# Side-chain choices for a minibinder to a Rhodococcus fimbrial protein

The target is an isopeptide-forming domain-containing fimbrial protein from Rhodococcus, or possibly one domain of it. Its site comprises a strand edge, the adjoining sheet face and nearby loops. All structures and binding effects described here are predicted by computation, and none is measured.

Target sequence: TAKPPTGPEITPPPVTTEHPVKVPGFTVAKAADPVSGTNVAAGQTITYTVTGSNTGNTTLDPVVLTDDLSKVLDNATLVDGSLKATVDGVDGAAPTLSGTTLTWTGGLEAGKSVVLTYQVKINDGVVGGVLINNKVTGTAKPPTGPEITPP

Starting minibinder, 69 residues: MEFTYKLPYKTPKGPREFEFTPYLFDMENYTEEEEERLRKVFIKEVRKHGVENPEEAFERMKKAMRARR

Co-folded model of the target and the binder:
Amino acid sequence: TAKPPTGPEITPPPVTTEHPVKVPGFTVAKAADPVSGTNVAAGQTITYTVTGSNTGNTTLDPVVLTDDLSKVLDNATLVDGSLKATVDGVDGAAPTLSGTTLTWTGGLEAGKSVVLTYQVKINDGVVGGVLINNKVTGTAKPPTGPEITPP
Amino acid sequence: MEFTYKLPYKTPKGPREFEFTPYLFDMENYTEEEEERLRKVFIKEVRKHGVENPEEAFERMKKAMRARR
């Protein structure tokens, strides 16, 4: 006679692969080095950094970063070849300048960032006290739900 | 209505400025998980630019943004 072995049958609990609630997130940061305020000098170079970050758990596609340079390029000149973008540290297509508006468009996977950098040189003849300031906004589209727009 | 936080800071080469805008962070109604995600990104960004006390800077940002209710 065959008798099944006795003992507790230990079945693993069902594997529940929880998909987290989709929580899109997006931040924009900017920095200027050195500060572009009232103490700039002719011929001085300022490096601008603009970062868009996907802080959520969804892909964002497209992300559009818009950097308004109208109050930069009135007293400064973009350094040729300085427009760069990296996505999570990997070089990608540079932002494009049309008039005084700099635009980058691309996708960002969850947890990734795009970093735009560019340099300007203060024009000859500029005297101190001139305000130089870029203005950055962005939009980002999660796979479901409305486009994320400036707050 | 301005949700952009502006952080002036100093370096040995002179003053610098950093701006940070959270796009979907509800300052009146956020969870600890949402705050932690924001903290991580903020601290990563300010460290890249040489801000001396990133954790203190984040707490200052939160205080400033809450005061705007």

The binder's second strand pairs with the backbone of target F26, V28 and K30, while its first helix lies across the sheet. Each trial makes substitutions in the incumbent, the best binder so far, and is compared with it.

## The strand edge and its surroundings

Trial 1 makes F18I, F25Y and K48M. Binder F18, in the pairing strand, rests on target A29; loop residue F25 has no lasting contact; helix residue K48 grazes target T51 and V115. What do these substitutions do to the strength of the complex?

Prediction: They strengthen it, and the variant becomes the incumbent. M48 settles against target V115, I18 only brushes target K30 and A31, and Y25 stays free. Binder K44 gains a salt bridge to target D88, while E19 loses one to target K30. Methionine plausibly suits the nonpolar valine better than lysine does, though its effect is not isolated.

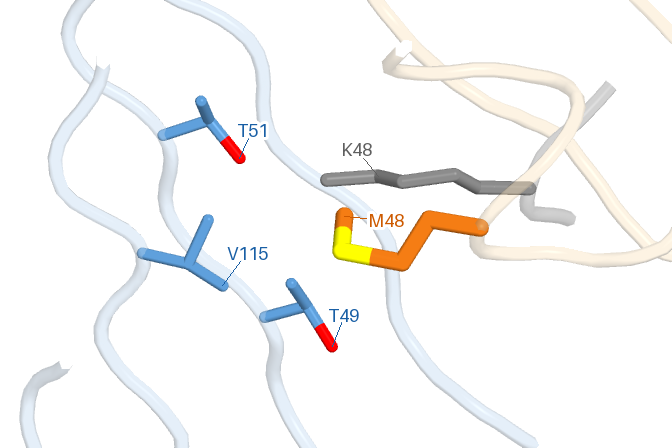
K48M beside target T49, T51 and V115, with the old side chain gray, the new one orange and target residues blue. Throughout, dashed lines are the polar contacts of just the one model drawn; the text counts only contacts that most of the models share.

Trial 2 makes E19G, L24Y and R37H. Binder E19 pairs with target K30, loop residue L24 touches target P24 and I148, and helix residue R37 meets target T55 and G56. For binding, is this an upgrade or a downgrade?

Prediction: A large downgrade. The variant has no reliable placement on the target, so its contacts cannot be read. Glycine may destabilize the pairing strand, but any of the three substitutions could contribute.

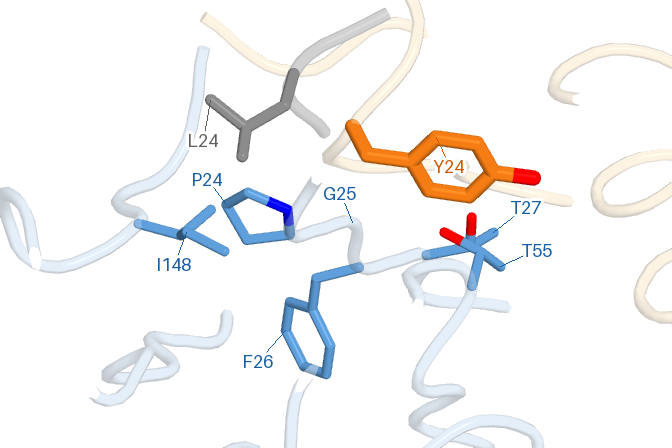
L24Y, overlaid on the earlier pose, near target P24, G25 and I148.

Trial 3 makes M1V, E19Y and F20V. The binder's terminal M1 grazes target P151, while E19 pairs with target K30 and F20 lies on target A29. Is the variant expected to strengthen or weaken binding?

Prediction: To weaken it greatly, with no dependable bound arrangement. Tyrosine and valine generally suit strands, so the cause may lie in losing the original side chains.

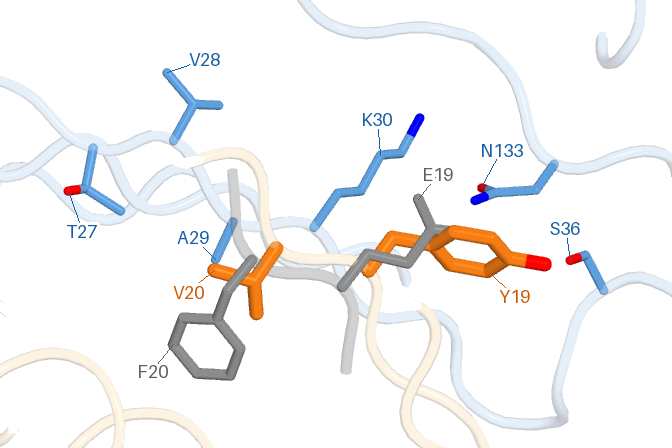
E19Y and F20V near target T27, V28, A29 and K30.

Trial 4 makes Y9F and L24G. Binder Y9, in the first strand, has no regular target contact; L24 sits against target P24 and I148. Is binding lower or higher afterward?

Prediction: Higher, and this becomes the incumbent. Neither new residue holds a contact, but binder Y25 now lies against target G25, and E19 regains its salt bridge to target K30. Binder F20 shifts from target A29 to T27. Glycine may let the loop bend so that Y25 reaches the surface, although Y9F could also matter.

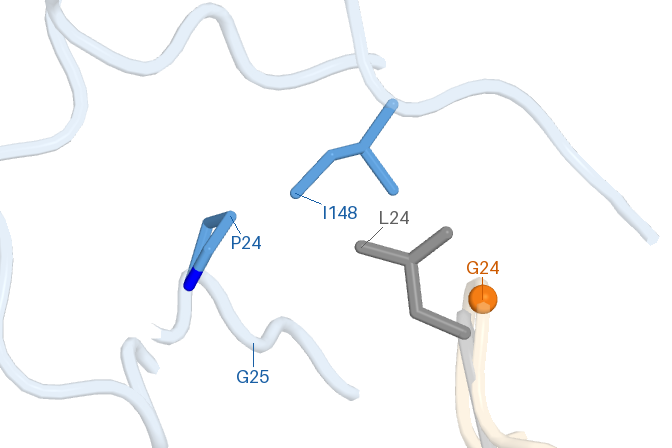
L24G near target P24, G25 and I148.

Trial 5 makes E17Y, R37T and K44Y. Binder strand residue E17 skims target K30, A31, A32 and V35. On the helix, R37 touches target T55 and K44 forms a salt bridge with target D88. Is it true that binding would be unaffected?

Prediction: No, it would drop sharply, and no trustworthy pose emerges. Removing the charge that pairs with target D88 is one possible cause.

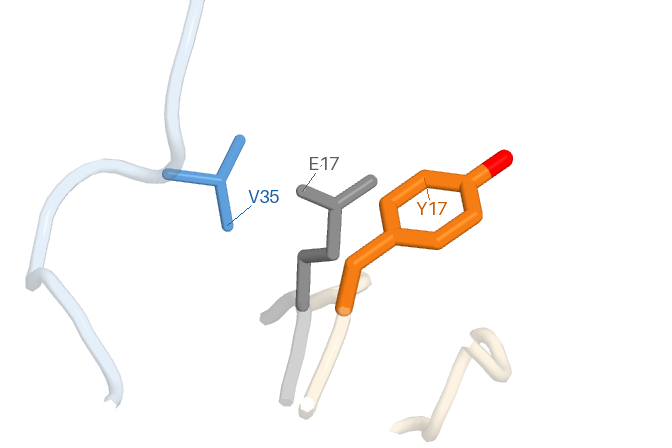
E17Y beside target V35.

## The tyrosine site and the sheet face

Trial 6 makes R16P, E17L and Y23I along the pairing strand. R16 forms a salt bridge with target D33, and E17 skims the surface. Y23 nestles among target F26, V28, G138 and I148 through P151, hydrogen bonding to the G138 backbone. What happens to the strength of the complex?

Prediction: It weakens. I23 keeps the backbone pairing with target F26 but loses target G138 and P151, P16 loses the salt bridge, and L17 remains peripheral. Isoleucine lacks tyrosine's reach and hydroxyl, and proline lacks arginine's charge, so either could explain the decline.

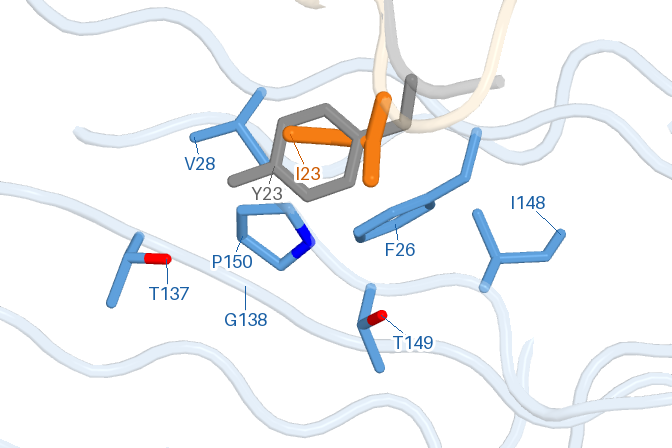
Y23I among target F26, V28, G138 and I148 through P150.

Trial 7 makes F20L and E45V. Binder F20 rests on target T27; helix residue E45 touches target A29 and hydrogen bonds to target T51. Is the variant an upgrade or a downgrade for binding?

Prediction: A large downgrade. L20 contacts target T27 and A29, but V45 only brushes the sheet. Valine cannot accept a hydrogen bond from the threonine hydroxyl, a likely cost, though F20L may share the blame.

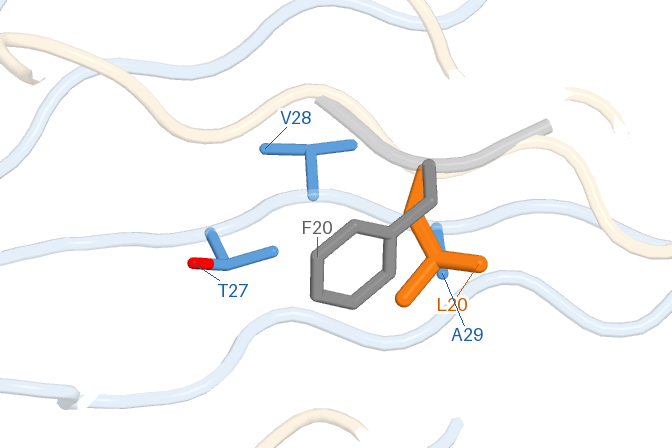
F20L beside target T27, V28 and A29.

Trial 8 makes M1G and E45A. Binder M1 lightly touches target P151, and E45 engages target A29 and T51. Should this strengthen or weaken binding?

Prediction: It should weaken it greatly. G1 has no lasting contact, A45 scarcely reaches the sheet, and binder T21 and Y23 lose their packing against target P151. A second large loss without E45 suggests that its length and hydrogen bond matter.

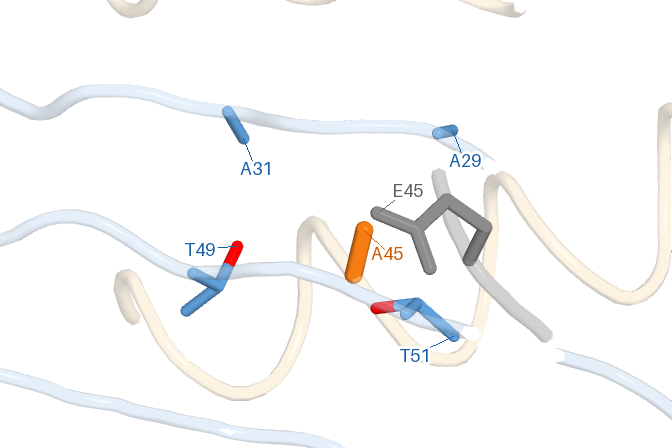
E45A facing target A29, A31, T49 and T51.

## The binder loop and the helix near target V115

Trial 9 makes Y23I, Y25W and M48Y. Binder Y23 occupies its site beside target G138, Y25 touches target G25 and hydrogen bonds to target T55, and M48 spans target T49 and V115. Is binding lower or higher after these substitutions?

Prediction: Lower. I23 again loses target G138 and P151, W25 has no steady partner, and Y48 retains only target V115. Each position gives something up, suggesting that larger rings at 25 and 48 cannot replace a close fit.

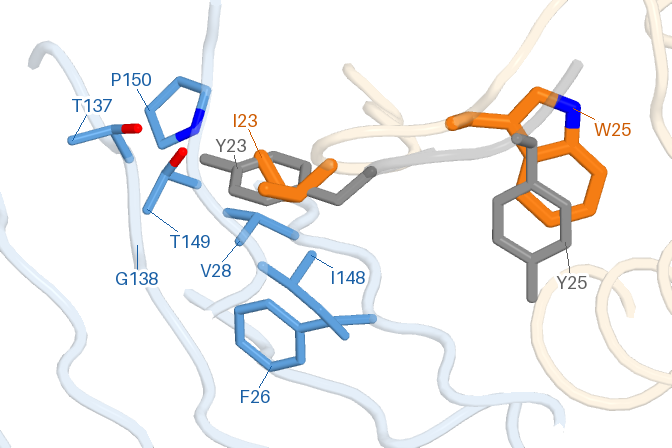
Y23I and Y25W with target F26, V28, G138 and I148 through P150.

Trial 10 makes P22V, Y25F and M48R. Binder strand residue P22 grazes target F26, T27 and P151; Y25 engages target G25 and T55; M48 covers target T49 and V115. Is it true that binding would stay the same?

Prediction: No, it would drop. V22 rests on target T27, but F25 disengages and R48 keeps only target V115. Binder Y23 also loses its hydrogen bond to target G138. The missing hydroxyl may explain why F25 lets go.

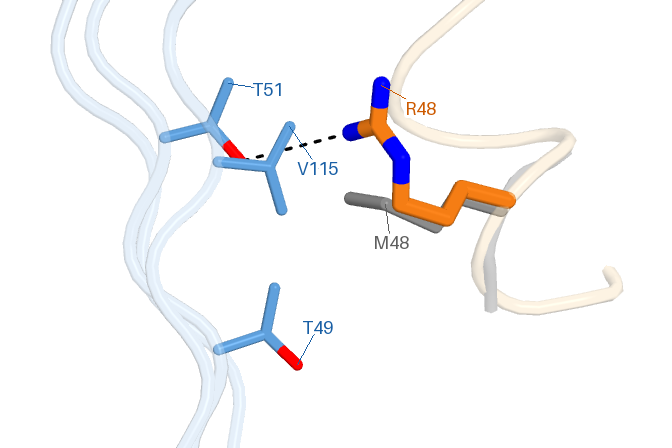
M48R beside target T49, T51 and V115.

Trial 11 makes P22I, Y25V and M48V. Again, P22 skims the target's strand edge, Y25 meets target G25 and T55, and M48 spans target T49 and V115. What do these substitutions do to the complex?

Prediction: They weaken it greatly. I22 lies against target T27, V25 only brushes it, and V48 keeps target T49 but loses V115. Binder E19 also loses its salt bridge. Valine may be too short at 48 to cover both sheet residues.

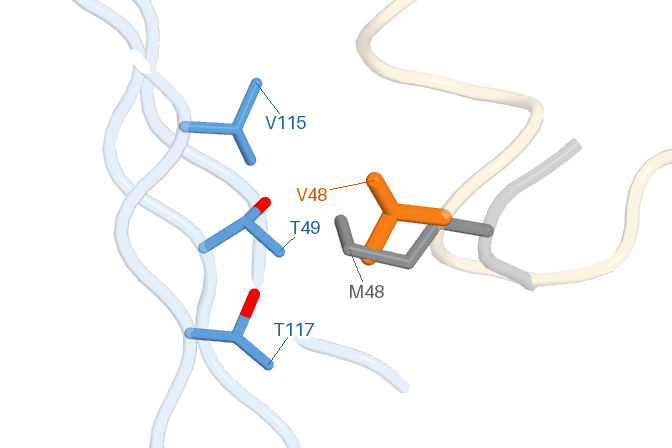
M48V near target T49, V115 and T117, with the old binder overlaid on the new pose.

Trial 12 makes just P22V and M48R. Binder P22 grazes target F26, T27 and P151, while M48 rests on target T49 and V115. For binding, is this an upgrade or a downgrade?

Prediction: A downgrade, so Y25F is not needed for a loss like that in trial 10. V22 gains packing on target T27 and R48 loses target T49, while binder Y23 stops packing against target G138 and P151. Proline may help position Y23, or arginine may fit the sheet poorly; the two remain unseparated.

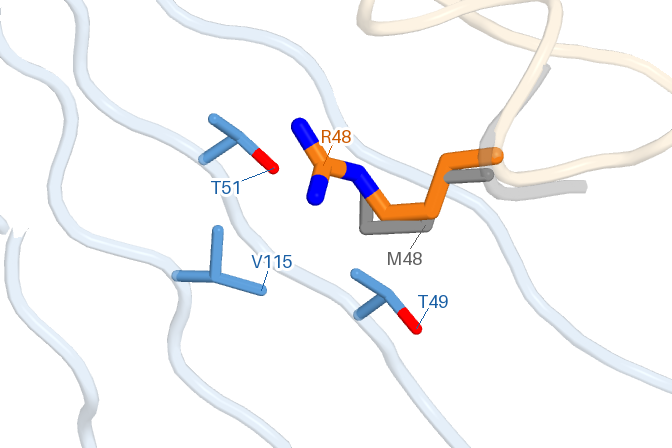
M48R facing target T49, T51 and V115.

## Along the pairing strand and the helix

Trial 13 makes M1E, R16Q and E34Q. Binder M1 brushes target P151, R16 pairs its charge with target D33, and helix residue E34 grazes target V23. Is this expected to strengthen or weaken binding?

Prediction: To weaken it. E1 has no steady contact, Q34 settles against target V23, and Q16 only skims target A32, D33 and V35. The lost salt bridge is a likely cause, consistent with trial 6.

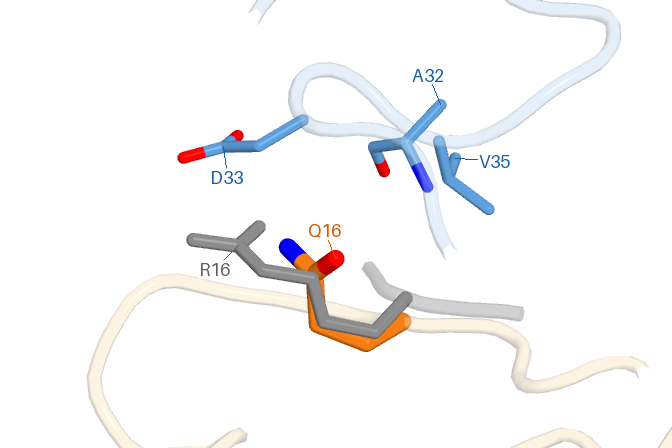
R16Q near target A32, D33 and V35.

Trial 14 makes V41A, K63R and R66K. Binder V41, in the first helix, presses on target S53 and T55; K63 and R66, in the second, have no lasting target contacts. Is binding lower or higher afterward?

Prediction: Higher, and the variant becomes the incumbent. A41 touches the sheet only lightly, and R63 and K66 remain free. Binder K44 gains hydrogen bonds to target S113 and the G111 backbone. A smaller residue at 41 may let the helix seat better, though the other substitutions cannot be excluded.

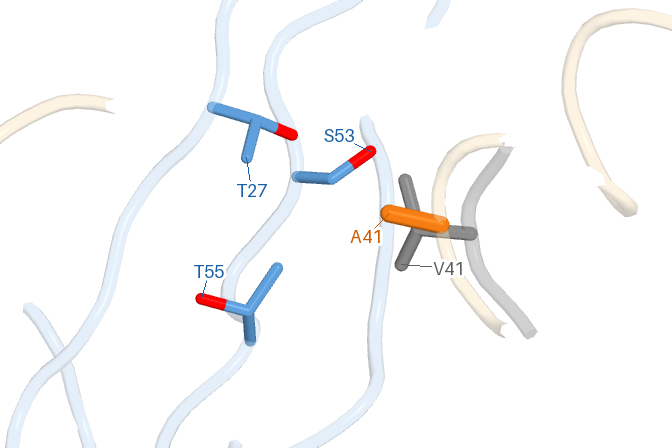
V41A facing target T27, S53 and T55.

Trial 15 makes I18W and F20W. Binder I18 grazes target K30 and A31, and F20 rests on target T27. Is it true that binding would be unaffected?

Prediction: No, it would fall steeply. W18 contacts target A29 and A31, and W20 target T27 and A29. However, binder K44 loses its hydrogen bond to target S113, and M48 leaves target T49. The bulky rings may disturb how the helix sits.

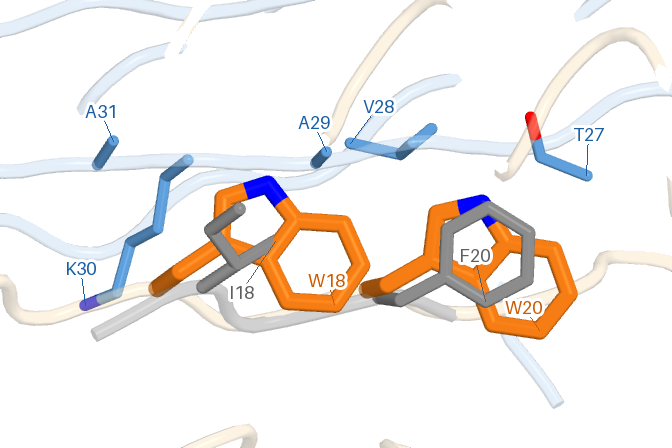
I18W and F20W along target T27 through A31.

Trial 16 makes P22V, E45V and M48R. Binder P22 skims the target's strand edge, E45 touches target A29 and hydrogen bonds to T51, and M48 covers target T49 and V115. What does this do to the strength of the complex?

Prediction: It weakens it greatly. V22 meets target T27, V45 lies on target A29 and T51 without the hydrogen bond, and R48 hardly reaches the sheet. The loss is larger than in trial 12, which implicates E45V, although the incumbents differ.

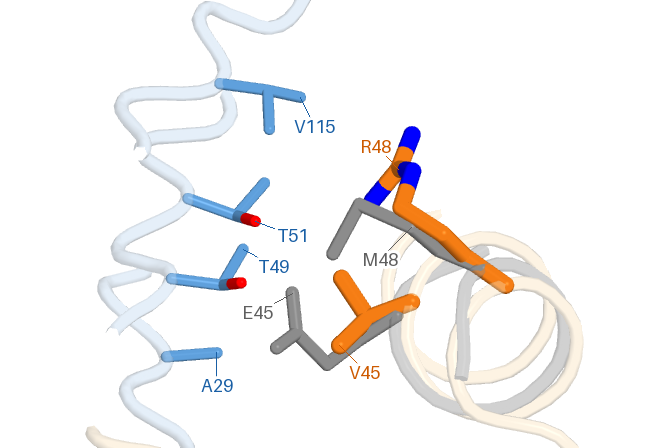
E45V and M48R facing target A29, T49, T51 and V115.

Trial 17 makes E17I, Y25F and R37I. Binder E17 skims the region around target V35, Y25 engages target G25 and T55, and R37 touches target V23 and hydrogen bonds to the T55 backbone. Is the variant an upgrade or a downgrade for binding?

Prediction: A large downgrade, with a placement too uncertain to interpret. Removing both hydrogen-bonding groups aimed at target T55 may loosen this end of the interface.

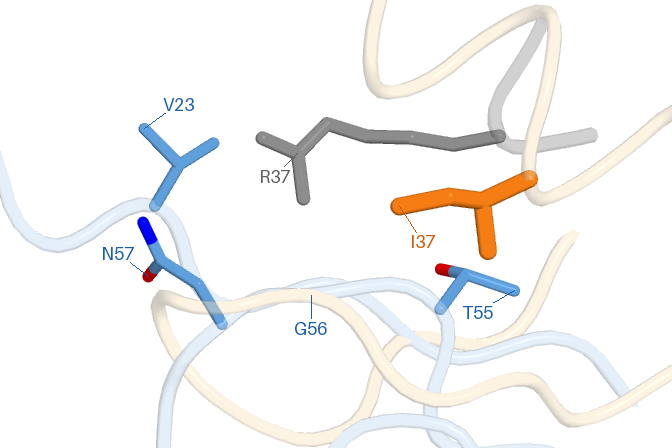
R37I, overlaid on the earlier pose, near target V23, T55, G56 and N57.

## The whole interface

The best design comes from trial 14 and carries Y9F, F18I, L24G, F25Y, V41A, K48M, K63R and R66K. It is predicted to bind far better than the starting design, and its interface is modelled with confidence.

Final sequence: MEFTYKLPFKTPKGPREIEFTPYGYDMENYTEEEEERLRKAFIKEVRMHGVENPEEAFERMKRAMKARR

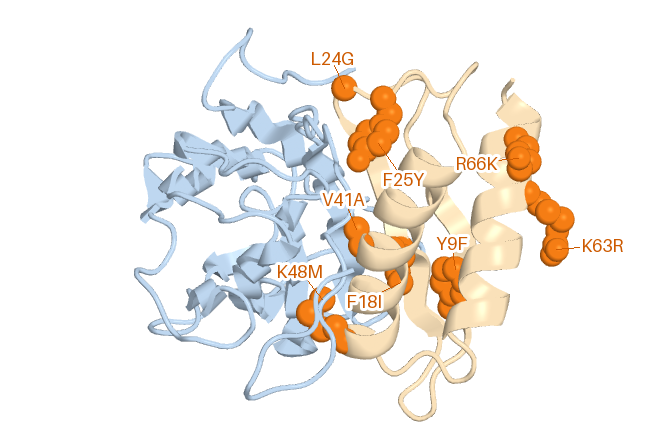
The final complex, with the target pale blue, the binder pale orange and side chains that differ from the start as orange spheres.

The predictions favor a strand that pairs binder E19, T21 and Y23 with target K30, V28 and F26. Tyrosine at 23 supplies broad packing and a hydrogen bond to target G138, while binder R16 and E19 complement the charges of target D33 and K30. In the binder loop, the favored combination is glycine at 24 and a tyrosine at 25 that reaches target T55.

On the helix, they favor R37 by the backbone of target T55, a small residue at 41, K44 by target D88, G111 and S113, and E45 bonded to target T51. Flexible, nonpolar M48 covers target T49 and V115, and H49 rests on target A31 and T49.

Because substitutions always come in groups here, these preferences are inferences. The predictions argue against short nonpolar residues at binder position 45, paired tryptophans at 18 and 20, and replacing E19, F20, P22 or R37. More generally, they disfavor trading a hydrogen bond or salt bridge for nonpolar bulk on this threonine-rich surface.